# Fitting a Nanobody to a Sphingomonas Head-Tail Joining Protein

A surface that mixes hydrophobic and charged side chains poses a chemical problem: a binder must cover the former without stranding the latter away from water or a partner. The site on the head-tail joining protein from Sphingomonas was such a surface, with aliphatic, acidic and basic residues spread over strands and loops. No experiments informed this work, and every structure and binding outcome was a computational prediction.

Target sequence: MGFSERRRFLVDAGFEEFGEPAEYIDVTAGTKLPVVIRRRDRDEEDRFGNVSIKSRSIIFRVRSWQVRQPQPGDLIEVSGGDLAGLYEVRPDPMLDAKGVWDCPVERRAQ

Starting nanobody: QVQLVESGGGLVQPGRSLRLSCAASGYTYSSVLMAWYRQAPGKQRELVASILDDGRTNYADSVKGRFTISRDNGKNTVYLQMNSLKPEDTAVYYCNVNASDYWGQGTQVTVSS

Modelled complex:
């Protein structure tokens, strides 16, 4: 039991208010479906502060009731706005306690 | 304007080979994913094979080991080498770029004795 209807309602409200329309492309099945994603940006630092290769990684959040199991190698197409473009899902998507996937992504086309 | 031009289809006997090609142009951004789909009469269009711009490939189970997808990024062209053809491979074959909603006319492949 990953979440209740009340928790899902609260998660949905956040996506409705702050999310971006997109399409999730299941590369293995050759299908696509409409989703709403939320962007998170995160600077990566080395774990101990002495030597760093700093990179900016992009995280797209997607609800598990829209995409049951995002896979590395799948694509997400964002249709408009500053994020418009085509992104590849990178290893490894992580599911949180609220049933939302954090999908690391790499922009492949603008 | 988007254009997809499929070619290379035909009528062949079982066990023979065909090579399909598709040139793509007019897309807003670069071709990251190129793919072949097929549609038999009365059936939904299904993925046959796909290839990313870095060469990673994916195949439907029904064609693994018989079909090979390849691409020429300089020509924005995707190919499908179809070996050991079976009557079940009879369909109109379509190429597609970036899972877009644009489709060409396709090329007919008929495998019949």
């Amino acid at each position: 039991m990953g979440f209740s209807e009340r928790r899902r309602f609260l998660v949905d409200a956040g996506f409705e208010e702050f999310g971006e329309p997109a399409e999730y492309i299941d590369v293995t099945a050759g299908t696509k479906l409409p989703v709403v994603i939320r962007r998170r940006d995160r600077d990566e630092e080395d774990r101990f502060g002495n030597v760093s290769i700093k990179s900016r990684s992009i995280i797209f959040r997607v609800r598990s009731w829209q995409v049951r199991q995002p896979q590395p190698g799948d694509l997400i197409e964002v249709s408009g706005g500053d994020l418009a473009g085509l992104y590849e899902v990178r290893p490894d998507p992580m599911l949180d306690a609220k049933g939302v996937w954090d999908c690391p992504v790499e922009r492949r086309a603008q | 304007q988007v254009q997809l031009v499929e070619s290379g289809g035909g009528l062949v006997q079982p066990g023979r080979s065909l090579r399909l090609s598709c040139a793509a142009s007019g897309y807003t951004y670069s071709s990251v994913l190129m793919a072949w789909y097929r549609q038999a009469p009365g059936k939904q269009r299904e993925l046959v094979a796909s290839i990313l711009d870095d060469g990673r490939t994916n195949y439907a189970d029904s064609v693994k080991g018989r079909f090979t997808i390849s691409r020429d990024n300089g020509k924005n062209t995707v190919y499908l080498q179809m070996n050991s053809l079976k009557p079940e491979d009879t369909a109109v074959y379509y190429c597609n770029v970036n899972a877009s909603d644009y489709w060409g006319q396709g090329t007919q492949v008929t495998v019949s004795s």

Numbering runs sequentially along each chain rather than by an antibody convention, and residues belong to the nanobody unless marked as the target's. Each mutant was made from and compared with the baseline, the best design up to that point.

## 1. L33Q

L33Q was predicted to impair binding severely. In CDR1, the first binding loop, L33 had rested against target V27 and L75, whereas the mutant could not be placed reliably. A polar amide was probably a poor cover for these hydrophobic side chains.

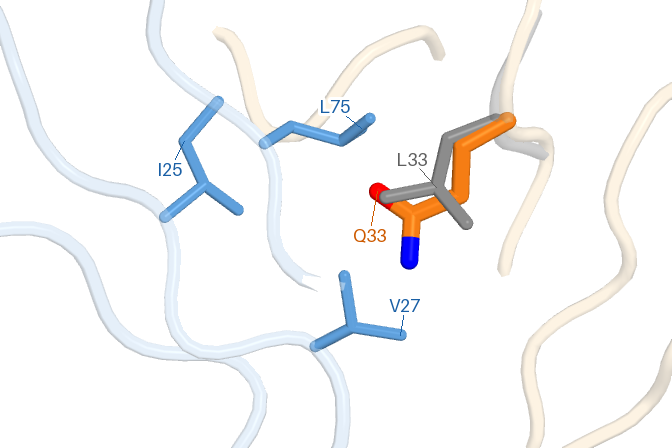
L33Q is overlaid on the baseline pose, with the old side chain gray, the new one orange and target I25, V27 and L75 blue. Here and below, any dashes link polar atoms that lie close in one sampled model; the text goes by what most predictions agree on, which may be fewer bonds.

## 2. Y29D/V32P

Predicted affinity fell sharply with Y29D/V32P. In CDR1, Y29 had hydrogen-bonded to target E77 and contacted target L86, A109 and Q110, while V32 met target L86 and R108. No dependable complex emerged. Either an acid near target E77 or a proline constraining the loop could have been responsible.

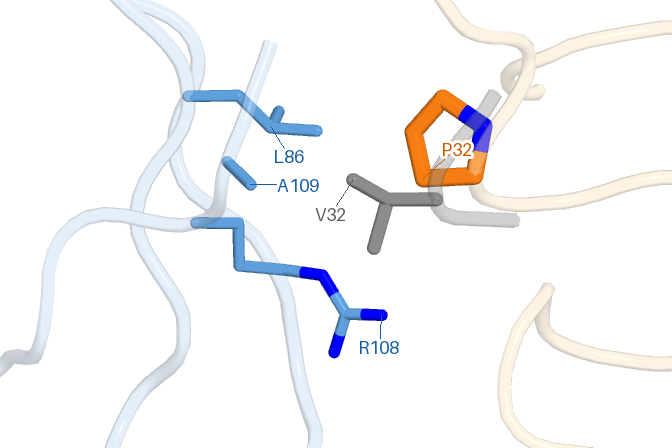
V32P is shown with target L86, R108 and A109.

## 3. N58S

The calculation disfavored N58S. In CDR2, N58 had hydrogen-bonded to the backbone of target V27 and T28, but serine only grazed the latter. Although still polar, it was presumably too short to make those bonds.

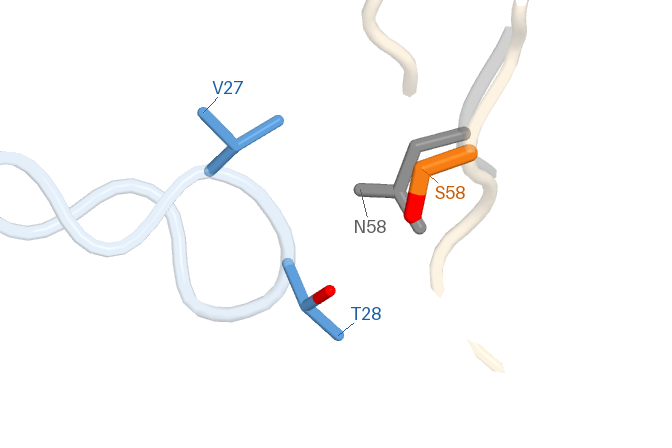
N58S appears beside target V27 and T28.

## 4. L33P/A99T

L33P/A99T was computed to be highly unfavorable, leaving the binding geometry uncertain. Proline replaced the leucine that covered target V27 and L75. In CDR3, A99 had touched target I25 and formed a backbone hydrogen bond to target K32. Proline and β-branched threonine both restrict backbone shape, but their effects could not be separated.

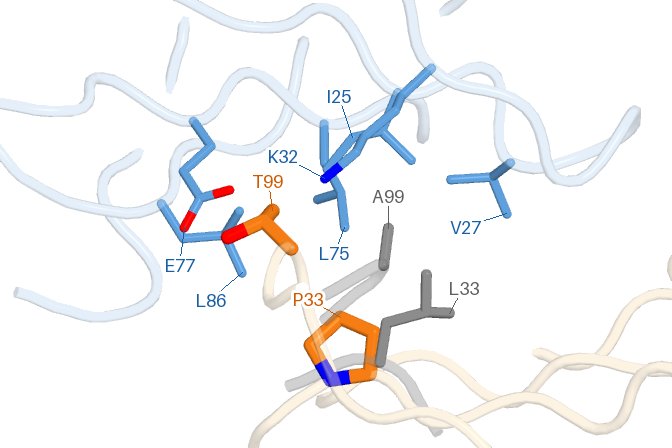
L33P/A99T is overlaid on the baseline pose near target I25, V27, K32 and L75.

## 5. Y29S/L33I

By the model, Y29S/L33I was far less likely to bind. Serine removed the ring that had met target L86, A109 and Q110, while isoleucine shifted a branch point beside target V27 and L75. Without a trustworthy pose or single mutants, neither change could be blamed alone.

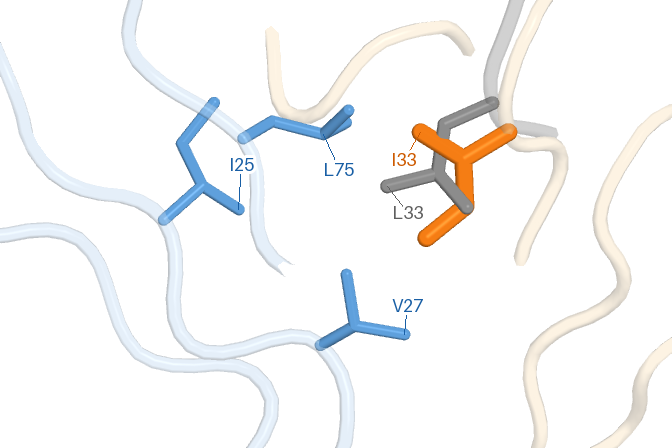
L33I is shown with target I25, V27 and L75.

## 6. R56Y/S100I

R56Y/S100I was strongly disfavored by the calculation. R56 in CDR2 had formed a salt bridge with target E88, despite lying near the positive target residues R90 and R108. S100 in CDR3 had only brushed target K32. Loss of the bridge was a plausible cause, though the new contacts were unresolved.

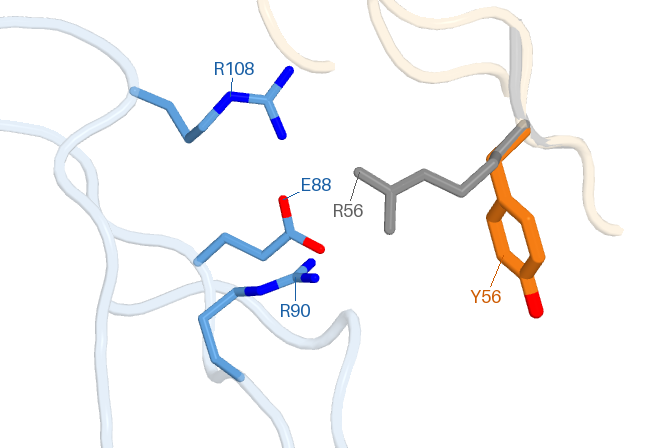
R56Y is overlaid on the baseline pose beside target E88, R90 and R108.

## 7. V32I

V32I lowered predicted affinity. Isoleucine kept valine's contacts with target L86 and R108 and also reached target A109. The contacts did not explain the decline, a reminder that touching more residues need not mean fitting better.

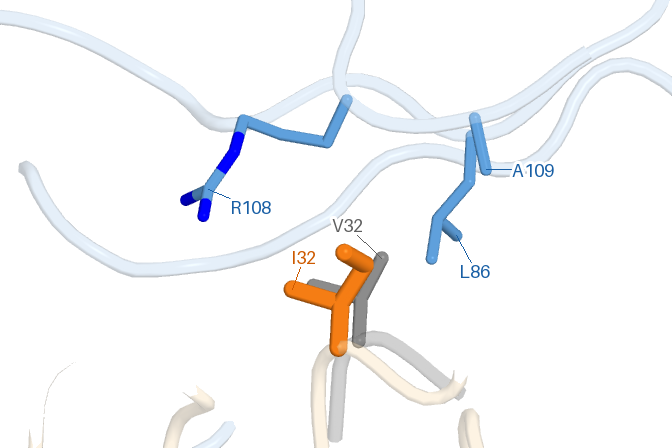
V32I appears with target L86, R108 and A109.

## 8. D53Y/N58M

A large loss of affinity was predicted for D53Y/N58M, which had no well-defined placement. These CDR2 mutations removed both the carboxylate paired with target R108 and the amide bonded to the backbone of target V27 and T28. Bulkier, less polar groups were probably poor substitutes at one or both positions.

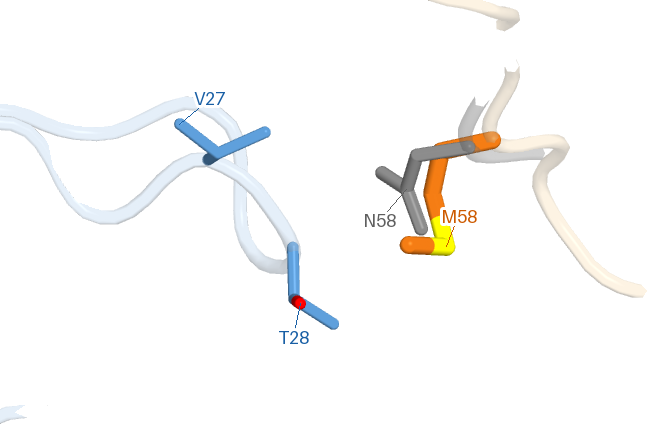
N58M is shown beside target V27 and T28.

## 9. D54W/D101Q

D54W/D101Q was predicted to impair binding greatly. D54 in CDR2 had made glancing contact with target R108, and D101 in CDR3 had formed a salt bridge with target K32. The mutant's orientation was uncertain, but losing two acids near basic residues, or adding a bulky indole, could have been costly.

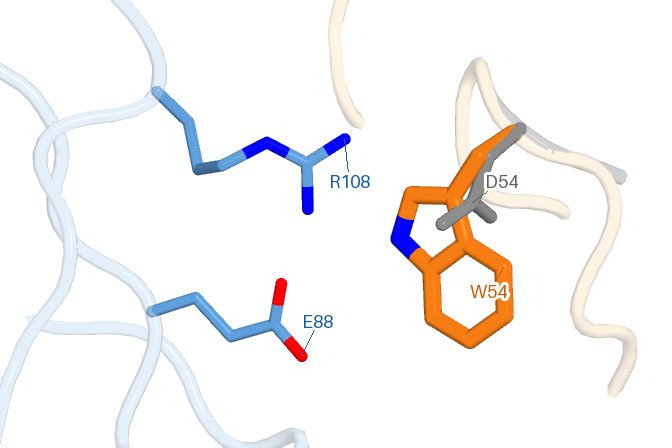
D54W is overlaid on the baseline pose near target E88 and R108.

## 10. R56E

With R56E, predicted affinity dropped steeply, and no credible complex was obtained. Glutamate might have been expected to suit target R90 and R108, but it also replaced the salt-bridge partner of target E88 with a like charge. The result suggested that this direct pairing outweighed the surrounding positive charge.

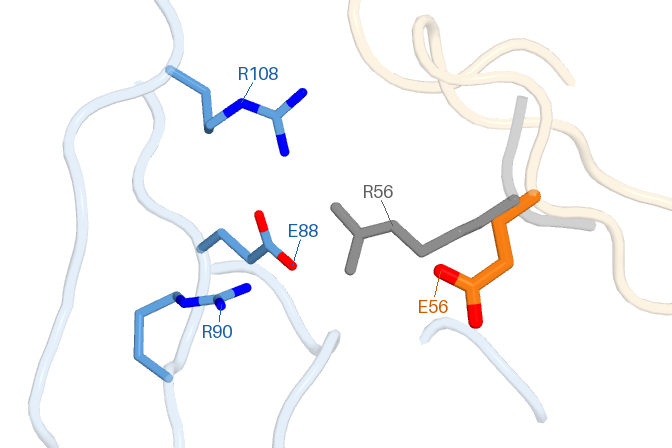
R56E appears among target E88, R90 and R108.

## 11. T28H/A99L

T28H/A99L was predicted to improve binding and became the baseline. L99 kept the contact with target I25 and the backbone hydrogen bond to target K32, while adding packing against target G30, T31 and K32. Y29 also gained packing against target E77. Position 28 in CDR1 made no consistent contact before or after, so leucine's broader coverage was the likelier explanation, although neither mutation was tested alone.

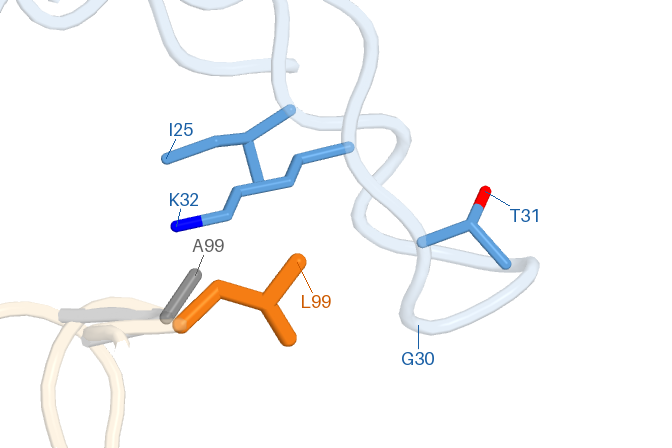
A99L is shown with target I25, G30, T31 and K32.

## 12. S50A/R56Y

The calculation heavily disfavored S50A/R56Y and settled on no reliable arrangement. S50 in CDR2 had only skimmed target V27, whereas R56 had paired with target E88. The result again pointed toward that salt bridge, without excluding a cost from S50A.

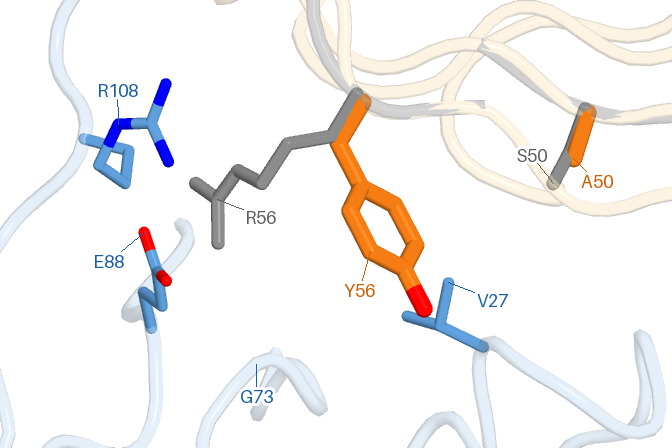
S50A/R56Y is overlaid on the baseline pose with target V27, G73, E88 and R108.

## 13. S30R

Predicted affinity rose with S30R, which joined T28H/A99L in the baseline. Serine at this CDR1 position had scarcely reached target A109, but arginine hydrogen-bonded to the backbone of target R108. That bond apparently more than repaid the cost of bringing two positive side chains close together.

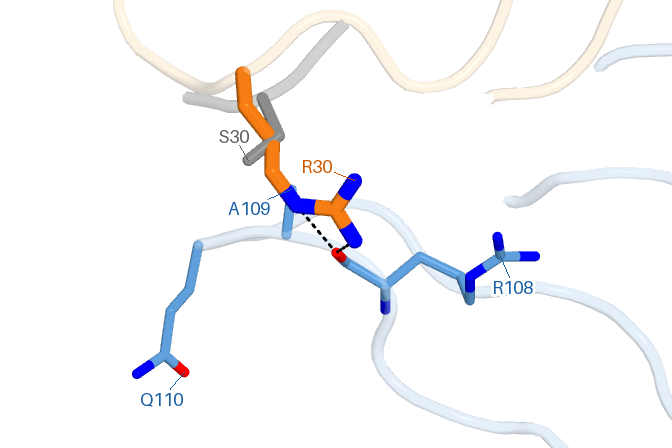
S30R appears beside target R108, A109 and Q110.

## 14. D53Q/R56I

D53Q/R56I was much less likely to bind, by the model, and could not be positioned with confidence. Neutral side chains replaced the salt-bridge partners of target R108 and E88. Because net charge was unchanged, the result suggested that the placement of individual charges mattered.

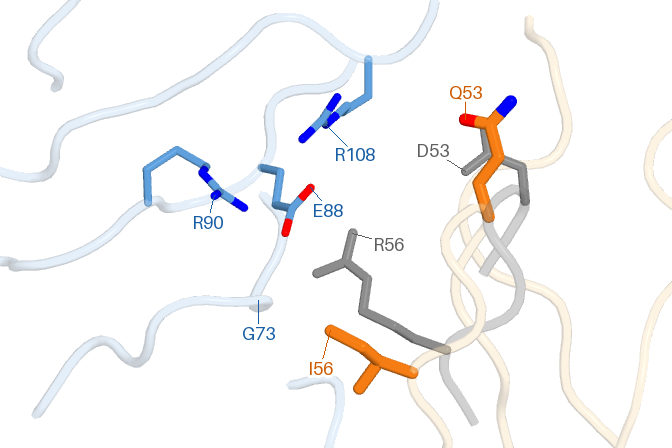
D53Q/R56I is shown with target G73, E88, R90 and R108.

## 15. L33Y/N98L

L33Y/N98L left predicted affinity about the same and was not carried forward. Y33 stayed against target V27 and hydrogen-bonded to its backbone, but lost contact with target L75. In CDR3, L98 retained asparagine's contact with target L86 and added target I25.

Elsewhere, R30 traded its bond and charge conflict with target R108 for a salt bridge with target E77, and R56 bonded to the backbone of target G73. However, V32 lost contact with target R108, and D54 approached the like charge of target E88. Gains and losses seemingly cancelled.

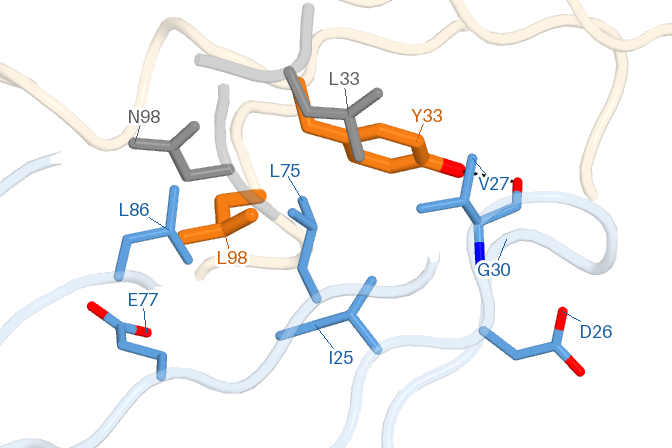
L33Y/N98L appears with target residues including I25, V27, L75 and L86.

## 16. N98L

N98L alone was computed to be unfavorable. Leucine again added target I25 to the contact with target L86, but Y29 lost target A109, and R30 lost both its bond and its charge conflict with target R108. These shifts may have outweighed the local gain. Comparison with the preceding mutant implied that L33Y had compensated for N98L.

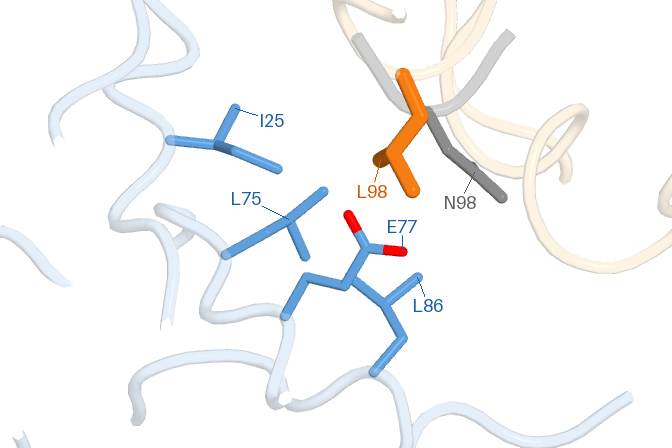
N98L is shown with target I25, L75, E77 and L86.

## The resulting design

The best design, T28H/S30R/A99L, was predicted to bind better than the starting nanobody, with moderate confidence in its modelled interface.

Final sequence: QVQLVESGGGLVQPGRSLRLSCAASGYHYRSVLMAWYRQAPGKQRELVASILDDGRTNYADSVKGRFTISRDNGKNTVYLQMNSLKPEDTAVYYCNVNLSDYWGQGTQVTVSS

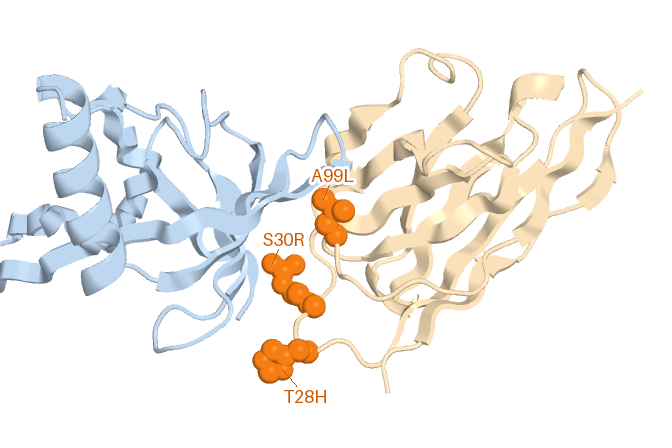
The final complex shows the target in pale blue and the nanobody in pale orange, with the T28H, S30R and A99L side chains as orange spheres.

## What this target wants from a binder

The predictions favored nonpolar coverage: valine at 32 against target L86, leucine at 33 over target V27 and L75, and leucine at 99 (tested only with H28) along target I25 and G30 to K32. Tyrosine was also acceptable at 33 alongside L98. Y29 supplied a ring and a hydrogen bond at target E77, while framework Y37 and L47, never varied, met target G30.

The favored polar groups had specific partners. R56 paired with target E88, D53 and D54 with target R108, and D101 with target K32, while R30 and N58 reached the target's backbone.

Single mutants argued against glutamine at 33, an acid at 56, serine at 58, isoleucine at 32 and leucine at 98. Double mutants also cautioned against prolines in CDR1, shrinking Y29 and removing salt bridges. Overall, the calculation favored additions that preserved the existing charge pairs and hydrophobic cover.